# Fitting a nanobody to a DUF1488 family protein

How can one binder cover exposed hydrophobic side chains while satisfying the polar groups right beside them? This site on a DUF1488 family protein from Noviherbaspirillum poses that problem. Its helices and loop mix leucine, phenylalanine and methionine with amides and charged groups, which are costly to bury without a partner.

Target sequence: MGKIVLEPGLTEQGVRFSVEVDAVERECLILKSALAHLCKLQGFTMDFMNTYRACEARIHSVARRLAAAGNQDTPLVLSTACFN

Starting nanobody: QVQLAESGGGLVQAGGSLRLSCAASGRTSSLITMGWFRQAPGKERDFVAGIILKYGPKYYADSVKGRFTITRDNYKNTLYLQMDSLKPEDTAVYYCKGVYLREDNIDISYVWGQGTLVTVSS

A model of the two together, with the target as the first chain:
């Protein structure tokens, strides 16, 4: 089975990453606005990449849920609306 | 799910030092970040120092940089705040905050400790 591994990386739009769904890697993008939202809950300012790393498990769970719900986009985009 | 208990507050002379502790219990593996905040009488609760637990980056308010150090002991699930060169304006109730992932791995919650009073006299 082939596997596309995407190391998390900061882009102008947000952080690109991948999650595995049913043995298939999905390319994902969490928008800067969503990262800023997650950062507010922490109570102190963190840069985007550190926000991603801190919340990685949650971000991956949300991405997997969206993929399971039928989202076929490439990349699978996580906006603020995907959280809470 | 997660409980926090602060200790280490007290009365200290200006220029002195104090170390605060925040013991975490419960589902501590679900913690994402922890931090120290303080509230002086009649003021809002202000950020002091924070840490991302998994990777260790630390953050400080400008007013405490160079004087305060946040650390933690993963083995004991305890967050520390070493406060050096204390000033009367550091007088406040200090609170520990933890942000954690709920059991659904999607929702987050936060918890505050009860607070510990630090009084710095001139």
């Amino acid at each position: 089975m082939g596997k596309i591994v995407l190391e998390p990386g900061l882009t102008e739009q947000g952080v690109r990453f991948s999650v595995e769904v049913d043995a298939v890697e999905r390319e994902c993008l969490i928008l800067k606005s969503a990262l800023a939202h997650l950062c507010k809950l922490q109570g102190f300012t963190m840069d985007f990449m550190n926000t991603y790393r801190a919340c990685e498990a949650r971000i991956h769970s949300v991405a997997r849920r969206l993929a399971a719900a039928g989202n076929q986009d490439t990349p699978l985009v996580l906006s603020t609306a995907c959280f809470n | 799910q997660v409980q926090l208990a602060e200790s280490g507050g007290g009365l200290v002379q200006a220029g002195g030092s104090l170390r605060l502790s925040c013991a975490a219990s419960g589902r501590t593996s679900s913690l994402i970040t922890m931090g120290w905040f303080r509230q002086a009488p009649g003021k809002e609760r202000d950020f002091v120092a924070g840490i991302i637990l998994k990777y260790g980056p630390k953050y400080y308010a400008d007013s405490v940089k160079g004087r305060f150090t946040i650390t933690r002991d993963n083995y004991k699930n305890t967050l520390y705040l070493q406060m050096d060169s204390l000033k009367p304006e550091d007088t406040a109730v200090y609170y520990c905050k933890g942000v954690y992932l709920r059991e659904d791995n999607i929702d987050i919650s936060y918890v505050w400790g009860q607070g510990t009073l630090v009084t710095v006299s001139s």

All structures and binding outcomes here are computed predictions, with no laboratory measurement behind them. Each round edits the template, the best design so far, and is compared with it. Residues are numbered sequentially along each chain, not by an antibody scheme.

## CDR3 beside the target's helices

Round 1 makes the edit Y110I in the binder's CDR3, where the tyrosine has no consistent contact with the target. The result is a predicted gain and becomes the template. I110 just grazes target L41, and binder K97 gains a hydrogen bond to the backbone of target Q42. A smaller side chain may let this part of the nanobody settle closer.

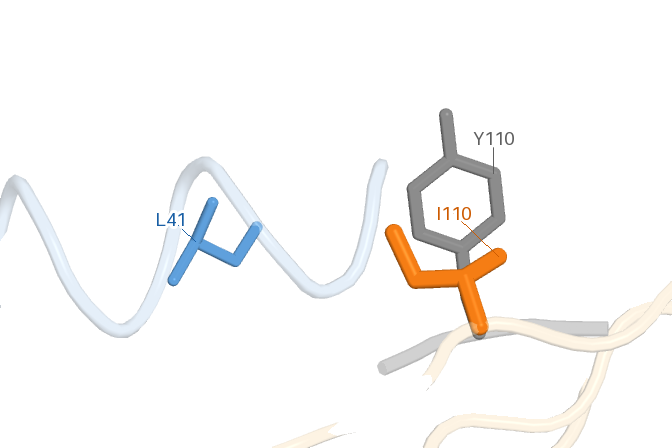
Y110I beside target L41, with the old side chain gray, the new one orange and the target's residues blue. Dashes in these pictures mark polar contacts in a single prediction; the description keeps to bonds found in a majority of the models.

Round 2 tries D107A, at another CDR3 position without a lasting target contact. This variant is a better predicted binder, and the edit is kept. Alanine finds no steady partner either, so contacts do not explain the gain. An effect on the loop's preferred shape is one possibility.

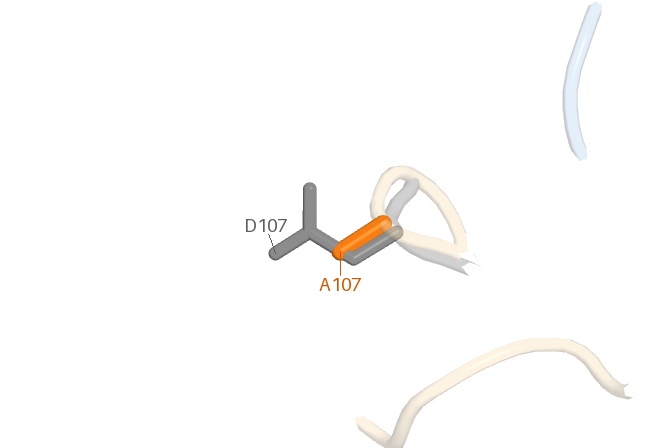
D107A, with no target residue near enough to be drawn.

## The three loops across the site

Round 3 combines I32N/Y55E. In the template, I32 of CDR1 rests on target A54, and Y55 of CDR2 lies against target R53. The pair is predicted to be very damaging and is dropped. The new residues keep those partners, and binder L101 adds a contact with target A57. Polar side chains probably pack less well here, even with glutamate near an arginine, but either edit could be responsible.

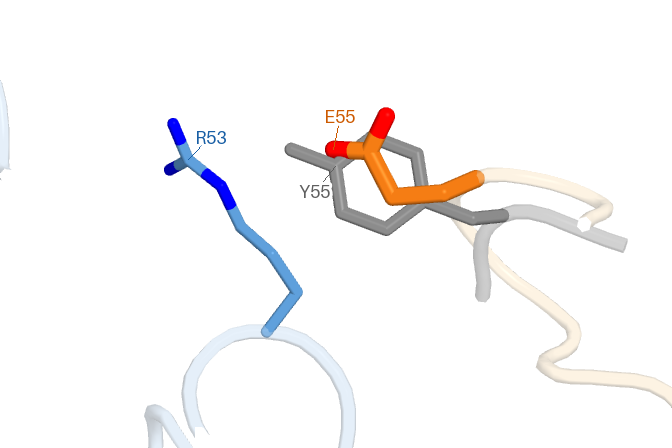
Y55E next to target R53.

Round 4 tests I108L in CDR3, where isoleucine sits against target L41 and R58. The variant is expected to be a much weaker binder, so the template stands. Leucine touches the same residues. Elsewhere, binder V99 and I110 gain packing against target L41, while binder I106 loses target V62. Moving the side chain's branch point may shift the loop at a cost to its neighbours in this template.

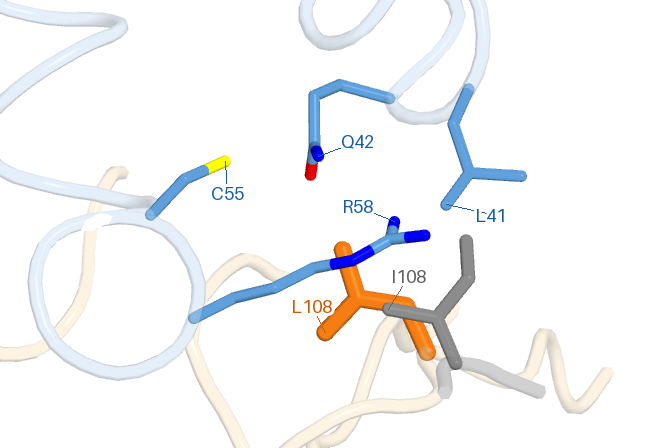
I108L among target L41, Q42, C55 and R58.

Round 5 introduces I32Y/Y59M. Binder I32 contacts target A54, while Y59 in CDR2 covers target F44 and M46 and hydrogen-bonds to N50. A large predicted loss follows, and neither edit is kept. Y32 reaches target A54 and C55. M59 retains the hydrophobic contacts but lacks the hydrogen bond, and binder T33 loses its packing against target F44. Removing tyrosine's ring and hydroxyl is a plausible cause, though extra bulk at position 32 could also matter.

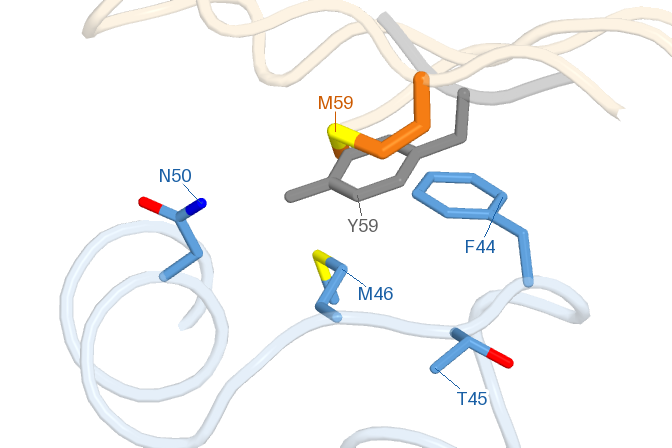
Y59M with target F44, T45, M46 and N50.

Round 6 makes K54F, replacing a CDR2 lysine that has no persistent target contact in this template. The variant is a far poorer predicted binder and is set aside. It cannot be placed reliably on the target, so there are no new contacts to interpret. A hydrophobic ring may be ill suited to the nearby charges of target R53, E56 and R58.

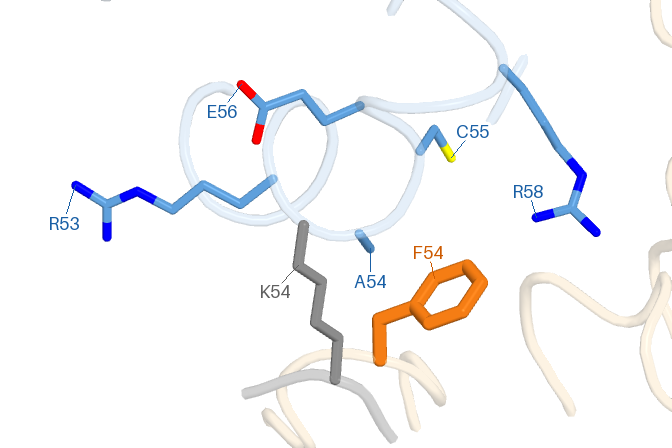
K54F near target R53, A54, C55, E56 and R58.

In round 7, I32F/Y55T changes the binder residues that meet target A54 and R53, respectively. The predicted loss is large, and the template is unchanged. F32 touches target A54 and C55, and T55 still meets R53. The ring at position 32 may crowd the helix, or threonine may cover too little of the arginine. The paired edit cannot separate these explanations.

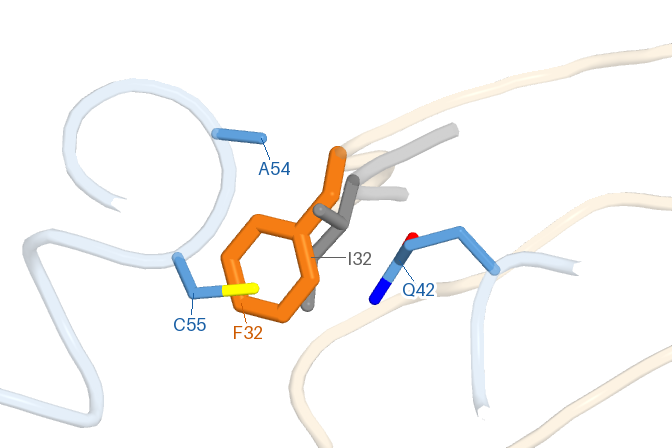
I32F beside target Q42, A54 and C55.

Round 8 tries I32F/Y59R, replacing the isoleucine on target A54 and the tyrosine that engages target F44, M46 and N50. Binding is expected to be much weaker, and the pair is discarded. No dependable arrangement of the complex emerges. A charge facing the hydrophobic loop could be costly, but I32F is shared with the previous round and remains a suspect too.

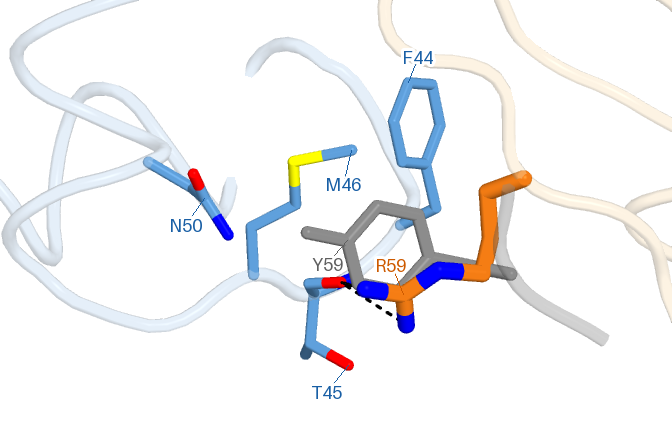
Y59R near target F44, T45, M46 and N50.

Round 9 edits CDR2 with I52Y/Y55Q. Binder I52 nestles among target M46, N50 and A54, and Y55 leans on target R53. The combination is predicted to be severely damaging and goes no further. The binding geometry is uncertain. Tyrosine may be too large for the space that isoleucine fills, although losing the ring at position 55 may contribute.

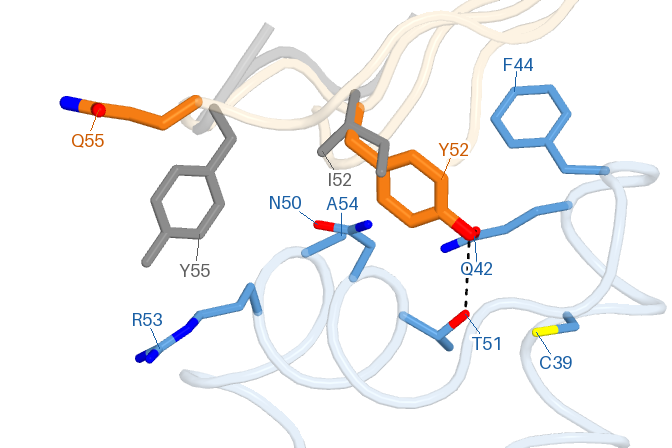
I52Y/Y55Q with nearby target residues, including F44, N50, R53 and A54.

## CDR2 and CDR3 around the target's arginines

Round 10 combines Y55F/I106M. Binder Y55 lies on target R53, while I106 in CDR3 touches target V62 and R65 and makes a backbone hydrogen bond to R58. The variant is expected to be a stronger binder, and both edits enter the template.

F55 keeps the contact with target R53, and M106 trades the isoleucine's partners for target A57 and S61. Binder T33 loses packing against target Q42, binder L101 leaves target R58, and binder N105 loses its backbone hydrogen bond to target S61. Flexible methionine may seat CDR3 more comfortably on the helix despite these losses, but this round alone cannot assign the credit.

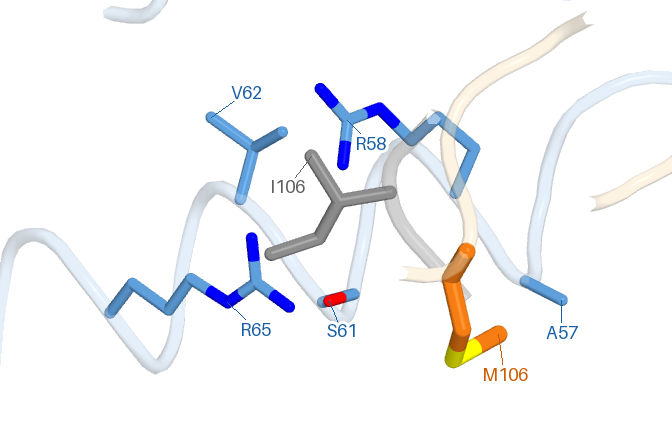
I106M along target A57, R58, S61, V62 and R65.

Round 11 applies K58T/I108L. The binder's K58, in CDR2, has no stable target contact, and its I108 now touches target L41, C55 and R58. The pair is predicted to be advantageous and is carried forward.

T58 makes no steady contact either, while L108 lies against target L41 and R58. Binder I32 moves from target A54 to C55, binder F55 adds target N50, and binder L101 regains target R58. Since I108L alone gives a large predicted loss in round 4, context appears to matter. The edits from round 10 may accommodate leucine, or K58T may supply an indirect benefit.

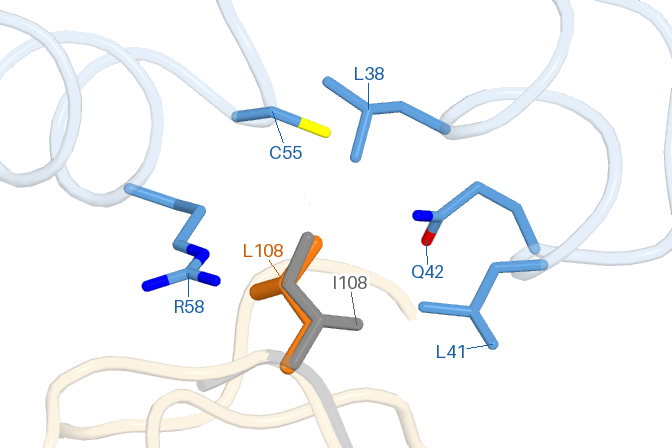
I108L with target L38, L41, Q42, C55 and R58.

Round 12 tests L108H/I110D. Both template residues rest against target L41, and L108 also meets target R58. The result is a much poorer predicted binder and is not retained. H108 touches target C55 and R58 and hydrogen-bonds to the arginine, but it leaves L41, which D110 only brushes. Among other shifts, binder K97 loses its hydrogen bond to the backbone of target L41. The new polar contact probably cannot repay the loss of hydrophobic cover on that leucine, though neither edit is tested alone.

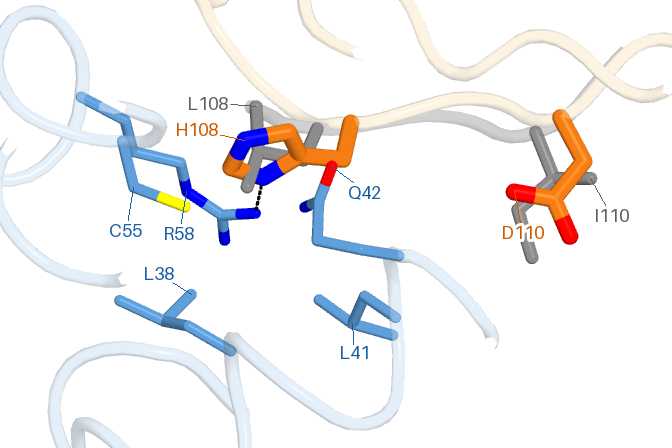
L108H/I110D beside target L38, L41, Q42, C55 and R58.

Round 13 makes I52L/K97D. Binder I52 contacts target M46, N50 and A54, and K97 in CDR3 hydrogen-bonds to the backbone of target L41 and Q42. This brings a large predicted loss, leaving the template as it is. The variant has no trustworthy modelled placement. Aspartate is shorter than lysine and cannot donate hydrogen bonds to backbone carbonyls, which offers a likely reason. The altered branching at position 52 could also hurt.

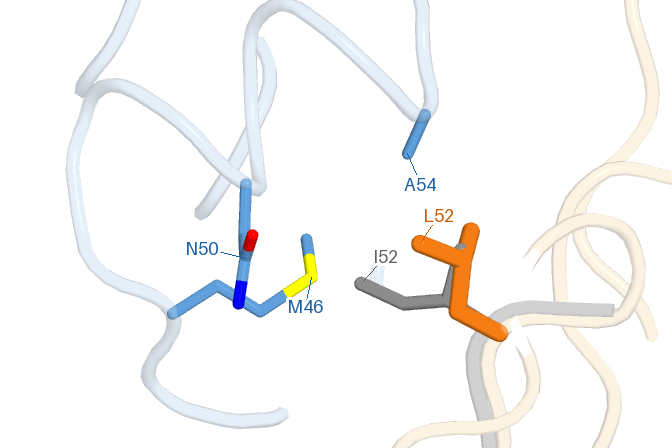
I52L, with the variant laid onto the earlier design's pose, beside target M46, N50 and A54.

Round 14 restores a hydroxyl with F55Y, where phenylalanine touches target N50 and R53. The edit is predicted to be tolerated, with essentially no change, and the template keeps F55. Tyrosine contacts R53 but no longer N50. The ring seems to matter more than the hydroxyl. This also points toward I106M as the source of the gain in round 10, although the surrounding sequence now differs.

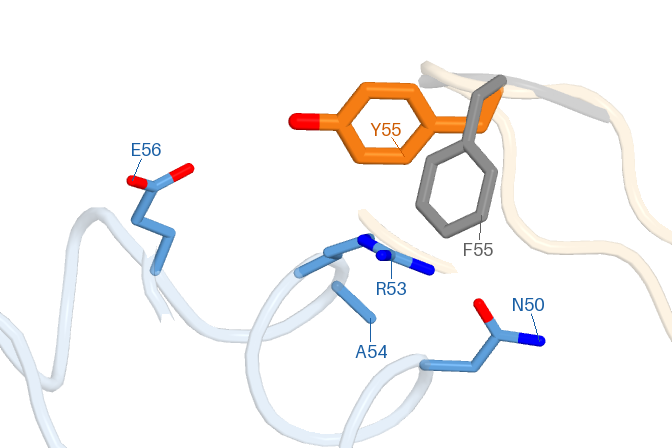
F55Y with target N50, R53, A54 and E56.

## CDR3 at the rim of the site

Round 15 tries A107Y, at an alanine that now lightly touches target R58. The variant is a poorer predicted binder and is dropped. Tyrosine only skims target R58 and N84. Binder M106 gains a backbone hydrogen bond to target R58, while binder I32 loses target C55. The ring may disturb the fit without burying enough surface to compensate.

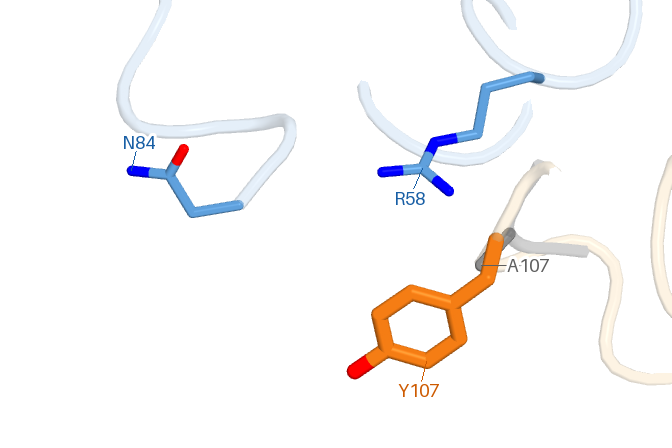
A107Y near target R58 and N84.

Round 16 makes A107R, replacing the same alanine at the edge of target R58. Predicted binding is about the same, so alanine stays. The new arginine lies against target R58 and hydrogen-bonds to the backbone of target N84. Binder T33 regains packing against target Q42, and binder M106 makes a backbone hydrogen bond to target R58. Repulsion between the neighbouring positive charges may cancel these additions.

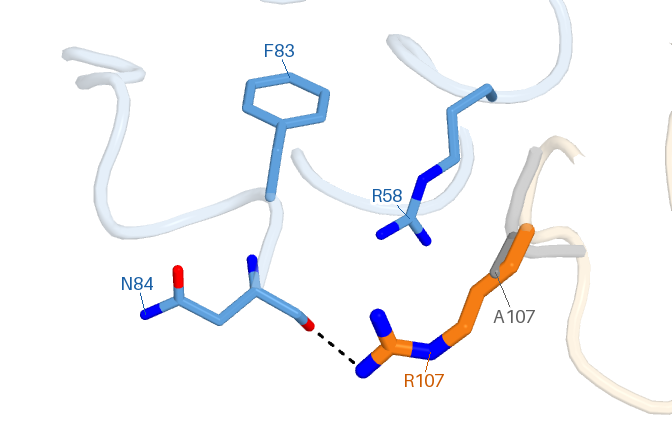
A107R beside target R58, F83 and N84.

## The interface as a whole

The best design is the template from round 11. It carries Y55F/K58T/I106M/D107A/I108L/Y110I and is a far better predicted binder than the starting nanobody, with a confidently modelled interface.

Final sequence: QVQLAESGGGLVQAGGSLRLSCAASGRTSSLITMGWFRQAPGKERDFVAGIILKFGPTYYADSVKGRFTITRDNYKNTLYLQMDSLKPEDTAVYYCKGVYLREDNMALSIVWGQGTLVTVSS

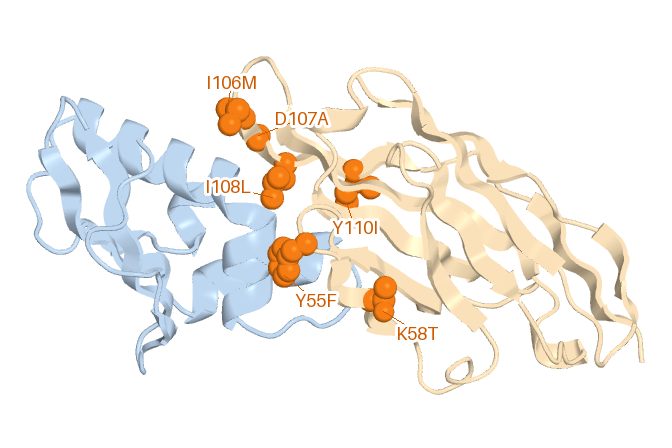
The whole final complex, with the target pale blue, the binder pale orange and the side chains that differ from the start as orange spheres.

The predictions favor moderately sized hydrophobic side chains against this target's helices. Binder I32 meets target C55, binder I52 fits among target M46, N50 and A54, and binder M106 lies on target A57 and S61. Binder L108 and I110 cover target L41, though the choice of leucine or isoleucine at 108 appears to depend on the rest of the design. At binder position 55, either phenylalanine or tyrosine suits target R53. On the target's loop, G43 and F44 are covered by the binder's framework residues F37 and F47.

Polar groups in the favored design have specific partners. Binder Y59 hydrogen-bonds to target N50 while covering F44 and M46, binder T33 bonds to target Q42, and binder K97 reaches the backbone of target L41 and Q42. Binder K54, which shows no steady contact when edited, forms a salt bridge with target E56 in the final model. At binder position 107, alanine is enough and arginine is tolerated.

The predictions disfavor phenylalanine at binder position 54 and aspartate or tyrosine at 107. Other warnings come from paired edits and are less certain: avoid aromatic bulk at 32 or 52, non-aromatic polar residues at 55, polar replacements at 108 and 110, and removal of the hydrogen-bonding side chains of Y59 and K97.